The surface that this nanobody covered was mostly helical and rich in arginine, with a few hydrophobic side chains among the charges. It belonged to S-adenosylmethionine tRNA ribosyltransferase from Salinisphaera, though the sequence may represent just one domain. All structures and outcomes here came from computation, and none was measured.

Target sequence: MSTAFDTDSAHARERIAATIDRLLTRRGPGKTICPSEVARQLAADEGVAEPEQWRALMPAVRRVAGERAAAGDLVITQRGEPVDSATARGPVRIARAKRP

Starting nanobody, numbered sequentially along the chain: EVQLVESGGGLVQAGGSLRLSCAASGRSFDELDMGWFRQAPGKERTFVARIIAVLDTTYYADSVKGRFTISRDNAKNTVYLQMNSLKPEDTAIYYCAAEPVDDEREPFEYWGQGTQVTVSS

This is the structural model for those sequences.
Amino acid sequence: MSTAFDTDSAHARERIAATIDRLLTRRGPGKTICPSEVARQLAADEGVAEPEQWRALMPAVRRVAGERAAAGDLVITQRGEPVDSATARGPVRIARAKRP
Amino acid sequence: EVQLVESGGGLVQAGGSLRLSCAASGRSFDELDMGWFRQAPGKERTFVARIIAVLDTTYYADSVKGRFTISRDNAKNTVYLQMNSLKPEDTAIYYCAAEPVDDEREPFEYWGQGTQVTVSS
């Protein structure tokens, strides 16, 4: 709802990345989340609680997740197989990349 | 193919309390956002409360903040609405609703049949 939340800003990108990390940590090691869970949580945190308004955040969420996957921080999968988030269509999952 | 069944409605005096329950079946409960809506006679259905998957973040319509609490029990696939300090204007049919977190097409695609709450003065 707040028009002050500019999804193209550095602030927005940092908030999205932090939200991804919060949800993955809460879900637990080896578990995944989906982009819509990130968008829904971010909308609620920013005071945008109406059900349909989280959808506007989806392009930015997918972009940040994809950038972090390209950097090796995350893995984006579809039906359990790694995919390129820029070209994948339909539901995907986000997981932390394997480390130690 | 999610089915929702509400229970716990009834007649209560102003200032009283009721707890509504909504049992969900047909899909893993931790993949659903859950909500409560209500419809007063002659009015449109309106939002009451919502609980978001993963962190169980809750938010409420202004008219019920501080009086109503939404919660869930994932082991029982059940969401609850605790209604305290009830007022006659809370009288309505209360509906449980569900939205899959990964569904891009229909907000709150699944609905229960509703349970009547009547608050007398």

In the starting model, the binder's CDR2 residues Val54 and Leu55 lay against the target's Leu23 and Arg26. The binder's Asp33 (CDR1) and Glu99 (CDR3) formed salt bridges with the target's Arg40. Every substitution below was made in the binder.

The first mutant put tryptophan in place of Val54, tyrosine in place of Val101, glutamine in place of Asp103 and serine in place of Arg105. It came out behind in the prediction, with no reliable pose. Val54 and the CDR3 residue Val101 had both rested against the target's Glu37, so large rings may have crowded the site, though no single substitution could be blamed.

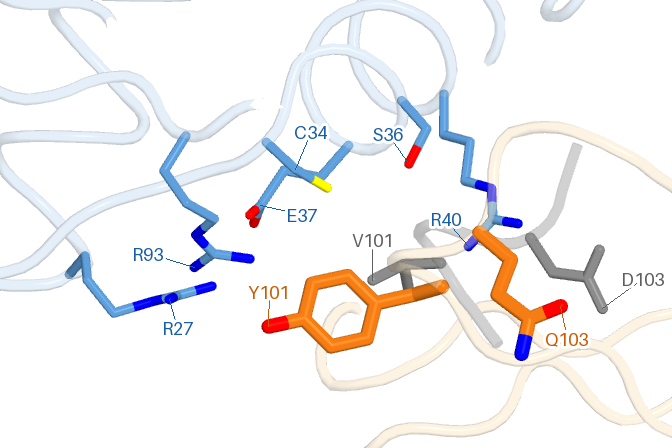
Tyr101 and Gln103 near the target's Ser36, Glu37 and Arg40, with old side chains gray, new ones orange and target residues blue. These views use one predicted model apiece and draw its polar contacts as dashes; only those that persist from model to model count as bonds in the text.

With isoleucine in place of Val54, leucine in place of Pro100 and glutamate in place of Asp102, the modelled interface improved. Ile54 kept valine's contacts and added the target's Arg27. In CDR3, Leu100 lost a backbone hydrogen bond to Arg40, but the longer Glu102 reached the target's Cys34 and paired with Arg93. The binder's Glu104 also gained contacts with the target's Met58 and Arg62. Credit could not be divided, and all three substitutions entered the working design.

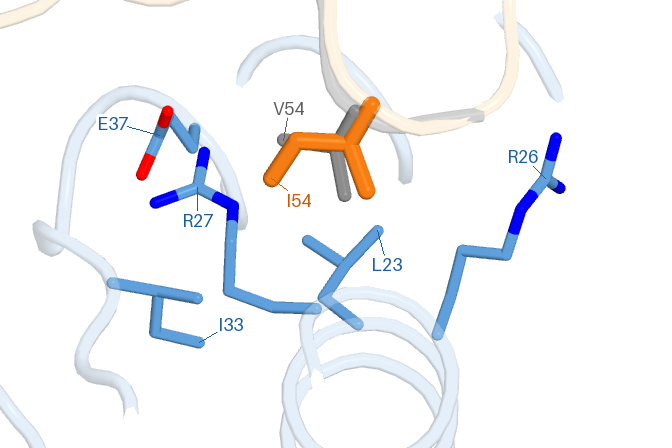
Isoleucine in place of Val54, beside the target's Leu23, Arg26 and Arg27.

Glutamate in place of Asp33 was predicted to be advantageous and was kept. The new side chain leaned on the target's Arg40 but gave up the salt bridge. The contacts did not explain the gain, although it suggested that this charge pair was dispensable.

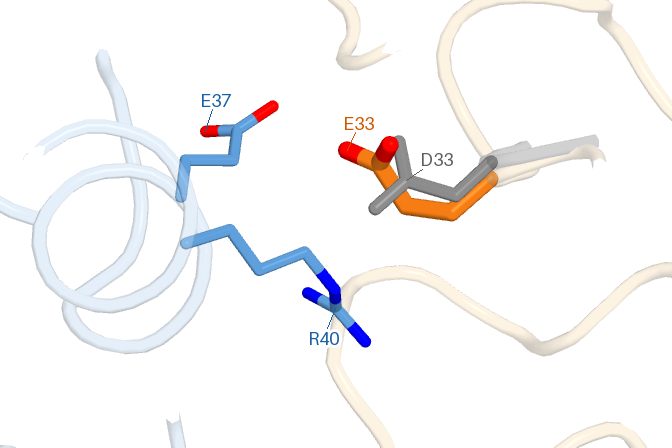
Glutamate in place of Asp33, with the target's Glu37 and Arg40.

Next came asparagine in place of Arg50, glutamate in place of Ile52, phenylalanine in place of Tyr59 and alanine in place of Asp103. The modelled interface deteriorated sharply, and no dependable pose emerged. In CDR2, Arg50 had hydrogen-bonded to the backbone of the target's Pro51, while Ile52 had covered Arg40 and Tyr59 had touched Ala49. Disturbing these together may have been too much.

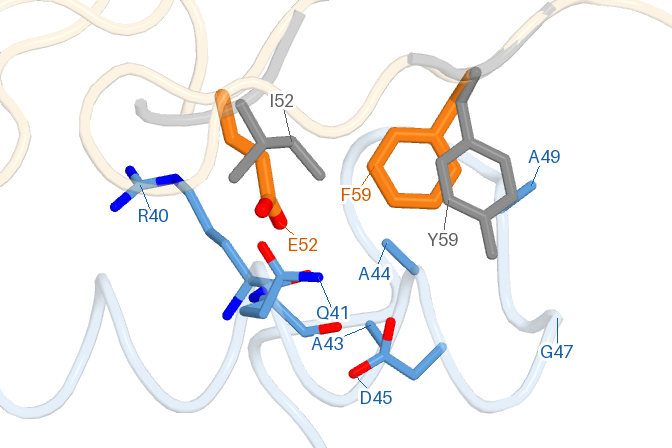
Phe59 and Glu52 overlaid on the working design's pose, near the target's Arg40, Ala44 and Ala49.

A mutant with tyrosine in place of Glu33, lysine in place of Arg50 and serine in place of Thr57 fell far behind in the prediction. Its placement was uncertain. The substitutions brought a bulky ring to a position beside the target's Arg40 and altered the hydrogen-bond partners of its Pro51 and Gln41, and any of these could have mattered.

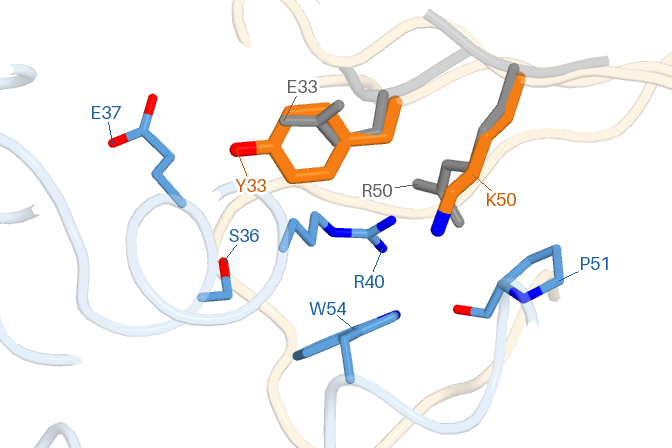
Lys50 and Tyr33, with the target's Glu37, Arg40 and Pro51.

Tyrosine in place of Asp30, phenylalanine in place of Tyr59 and alanine in place of Pro107 were together predicted to be very damaging. No trustworthy pose was found. Asp30 had only grazed the target, whereas Tyr59 had met its Ala49 and Pro107 its Glu52 and Arg55. Losing the proline might also have loosened CDR3.

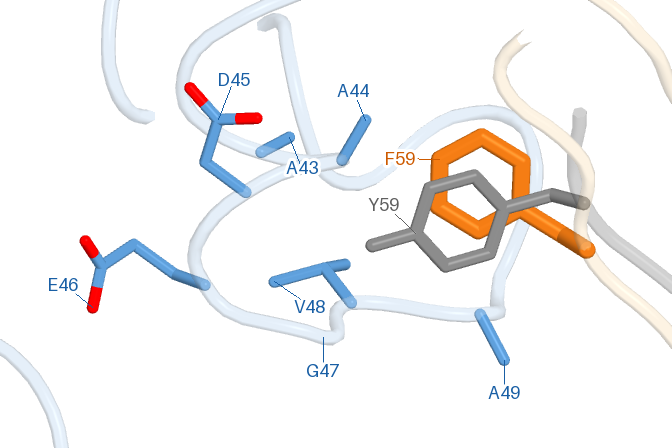
Phenylalanine in place of Tyr59, near the target's Ala44 and Ala49.

Valine in place of Ile54, threonine in place of Asp103 and lysine in place of Glu106 left the prediction about level, so the working design stayed. Valine lost touch with the target's Arg27, the two CDR3 positions remained peripheral, and the binder's Glu33 gained a salt bridge to Arg40. Isoleucine's extra reach was apparently not essential in this setting.

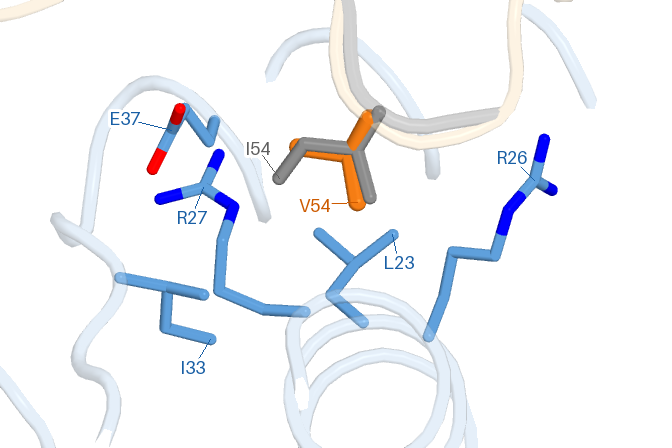
Valine in place of Ile54, with the target's Leu23, Arg26 and Arg27.

The following mutant carried aspartate in place of Glu31, tyrosine in place of Ile52, glycine in place of Asp56 and glutamine in place of Glu109. It came out ahead in the prediction and became the working design. Asp31 in CDR1 formed a new salt bridge with the target's Arg93, and Tyr52 took over the packing on Arg40, where an aromatic ring can suit arginine's flat, charged end. Positions 56 and 109 stayed clear of the target. The gain belonged to the set, and came despite lost contacts with the target's Pro51 and Ala49 and a close approach of the binder's Glu33 to the target's Glu37.

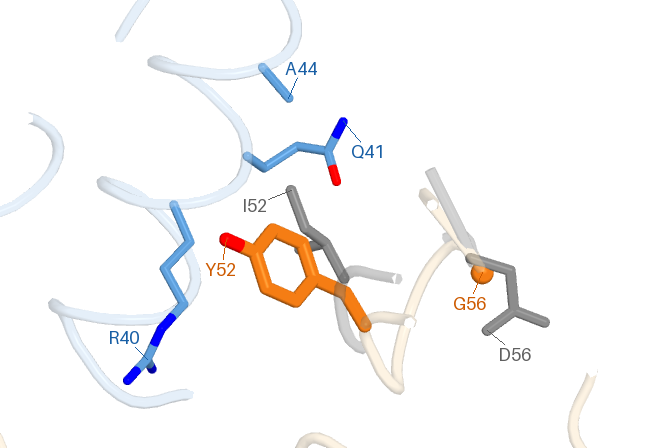
Tyr52 and Gly56, near the target's Arg40, Gln41 and Ala44.

With aspartate in place of Glu33, valine in place of Ile54 and aspartate in place of Glu102, the modelled interface deteriorated badly. Asp33 regained its salt bridge to the target's Arg40, but the pose shifted. Val54 no longer reached Arg27, Ile33 or Glu37 on the target, and both Asp102 and the binder's Asp31 were left unpaired with Arg93. The shorter side chains seemed unable to hold the previous arrangement.

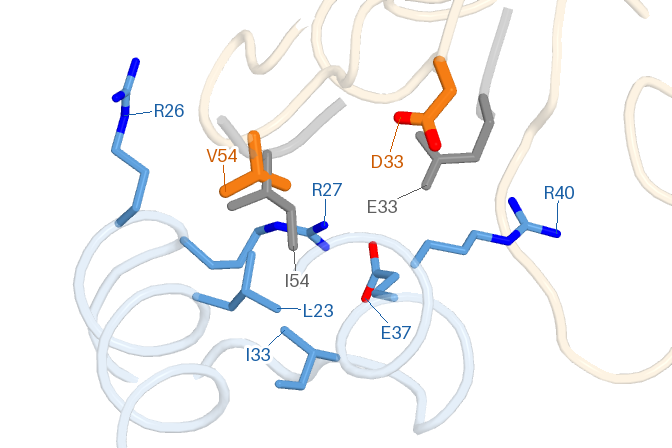
Val54 and Asp33, with the target's Leu23, Arg26, Glu37 and Arg40.

Glutamate in place of Asp31, isoleucine in place of Tyr52, valine in place of Ile54 and aspartate in place of Glu102 also came out far behind in the prediction. Ile52 still lay against the target's Arg40, but Val54 kept only Leu23 and Arg26, and neither acidic replacement paired with Arg93. This mutant shared the shortening at 54 and 102 with the previous one, which cast suspicion on that pair without isolating either.

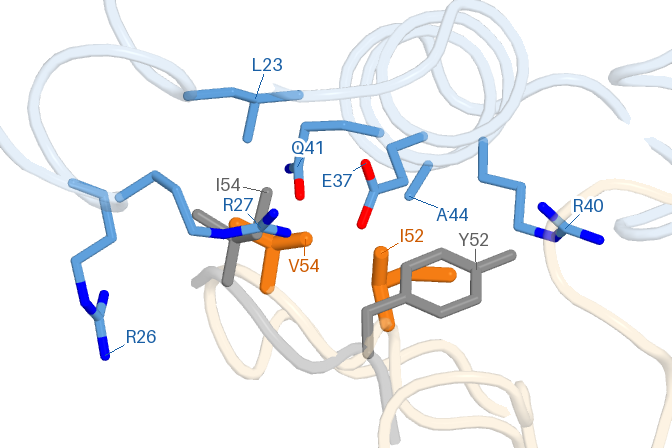
Val54 and Ile52, with the target's Leu23, Arg26 and Arg40.

Lysine in place of Glu106, on its own, was predicted to be tolerated, with no real change, and was not adopted. Either side chain merely brushed the target's Arg55, which probably explained why reversing the charge mattered so little.

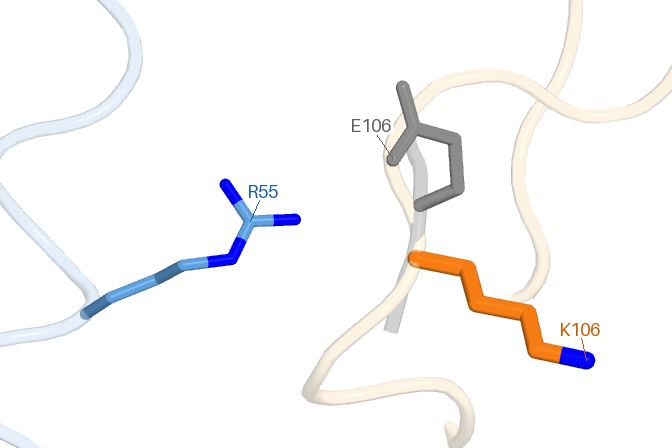
Lysine in place of Glu106, near the target's Arg55.

When alanine was put in place of Glu33, the modelled interface improved, and the substitution was carried forward. Glutamate had touched the target's Arg40 but also sat close to the like-charged Glu37. Alanine made no lasting contact, while the binder's Glu99 and Val101 settled against Arg40 and Tyr59 returned to the target's Ala49. Removing the acid plausibly relieved repulsion and made room for its neighbours.

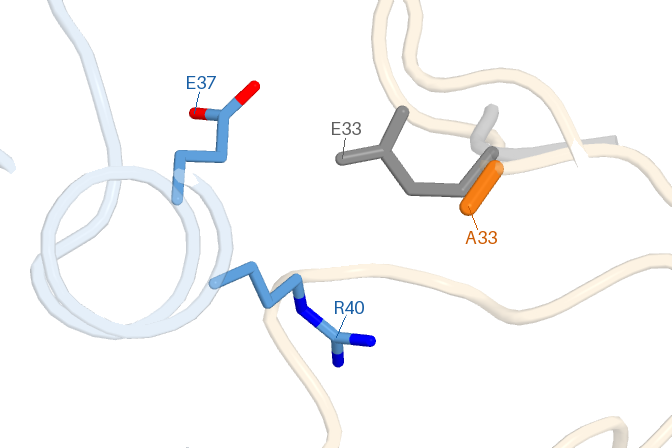
Alanine in place of Glu33, with the target's Glu37 and Arg40.

Glutamate in place of Tyr52 was predicted to be damaging. Despite its complementary charge, it lay against the target's Arg40 without forming a salt bridge. The binder's Glu99 and Val101 lost their packing there, and its Arg50 moved close to that like charge. A broad ring appeared to support this site better than an acid.

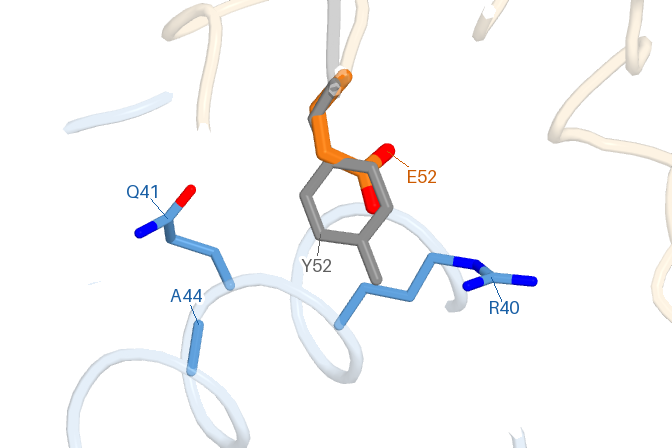
Glutamate in place of Tyr52, with the target's Arg40, Gln41 and Ala44.

Another mutant combined isoleucine in place of Leu55, tyrosine in place of Glu102 and serine in place of Asp103. It finished far behind in the prediction and lacked a credible pose. Leu55 had nestled among the target's Arg22, Leu23, Arg26 and Gln41, while the other two positions were by now hardly in contact. Isoleucine's branch near the backbone may have fitted poorly, but it was not tested alone.

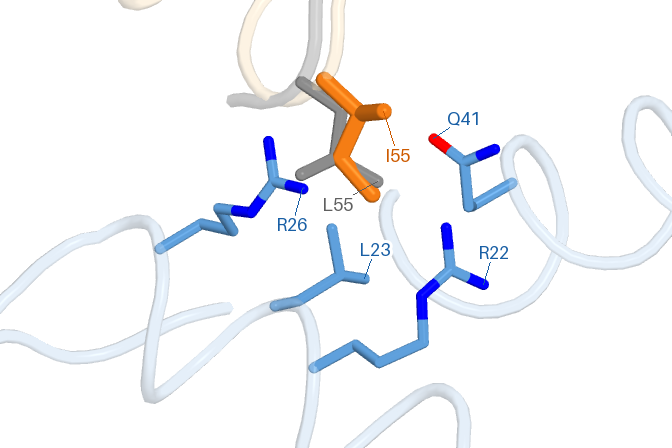
Isoleucine in place of Leu55, among the target's Arg22, Leu23, Arg26 and Gln41.

Threonine in place of Tyr52 made the modelled interface deteriorate steeply. The small side chain gained a hydrogen bond to the target's Gln41 but stopped packing on Arg40, and the binder's Leu55 slipped off the target's Arg22. Covering Arg40 seemed to be worth more than the new polar contact.

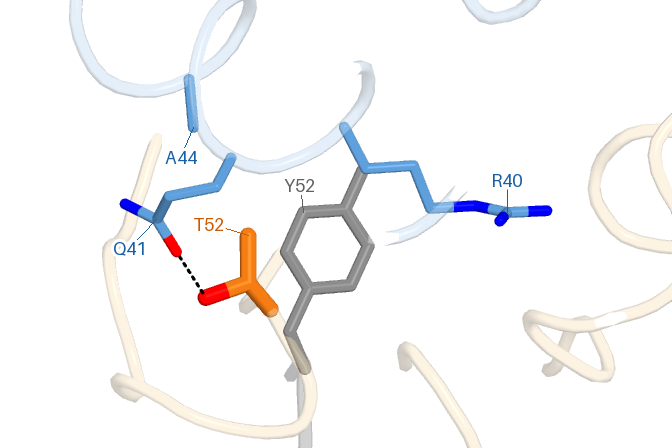
Threonine in place of Tyr52, with the target's Arg40, Gln41 and Ala44.

Tryptophan in place of Asp30, glutamate in place of Ile54, tyrosine in place of Leu55 and tyrosine in place of Glu99 were predicted to be severely damaging, and the pose became unreliable. The set put charge and bulk where aliphatic side chains had met the target's Leu23, and removed the acid that paired with Arg40. Either change could have contributed.

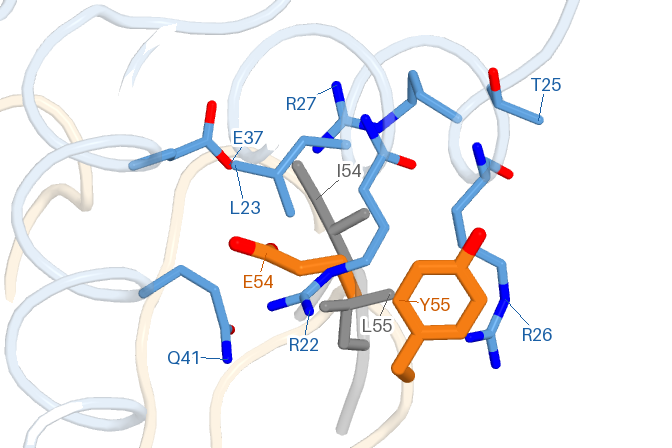
Tyr55 and Glu54 overlaid on the working design's pose, near the target's Leu23, Arg26 and Glu37.

The best design overall was the working design that gained Ala33. It also carried Asp31, Tyr52, Ile54, Gly56, Leu100, Glu102 and Gln109, and came out far ahead of the start, with a confidently predicted interface.

Final sequence: EVQLVESGGGLVQAGGSLRLSCAASGRSFDDLAMGWFRQAPGKERTFVARIYAILGTTYYADSVKGRFTISRDNAKNTVYLQMNSLKPEDTAIYYCAAELVEDEREPFQYWGQGTQVTVSS

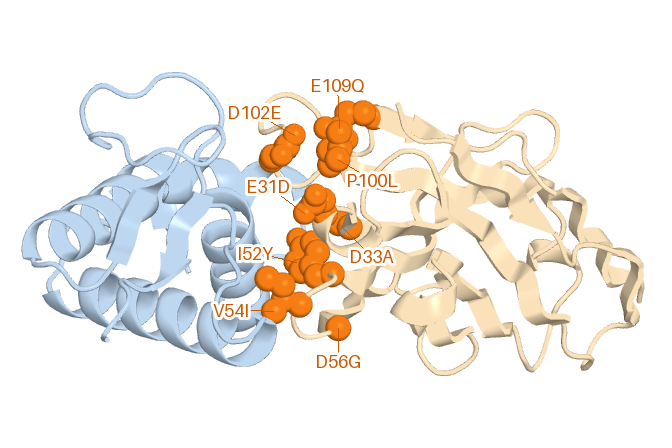
The final complex, with the target pale blue, the binder pale orange and side chains that differ from the start as orange spheres.

On this target, the predictions favored aliphatic side chains at binder positions 54 and 55, against the target's Leu23 and the arginines around it. They favored enclosing the target's Arg40 with an aromatic ring at 52, a compact valine at 101 and an acid at 99, with a small, neutral residue at 33. The binder's Thr57 hydrogen-bonded to the target's Gln41, Tyr59 touched Ala49, and Glu104 engaged Arg55, Met58 and Arg62. Of these preferences, only those at 33 and 52 rested on single substitutions.

The predictions argued against an acid at 33, near the target's Glu37, and against glutamate or threonine at 52. Less certainly, they disfavored bulk or charge at 54 and 55, and shortening 54 and 102 together. Even on this arginine-rich surface, close packing and a few well-placed acids fared better in the models than offering an acid wherever an arginine lay nearby.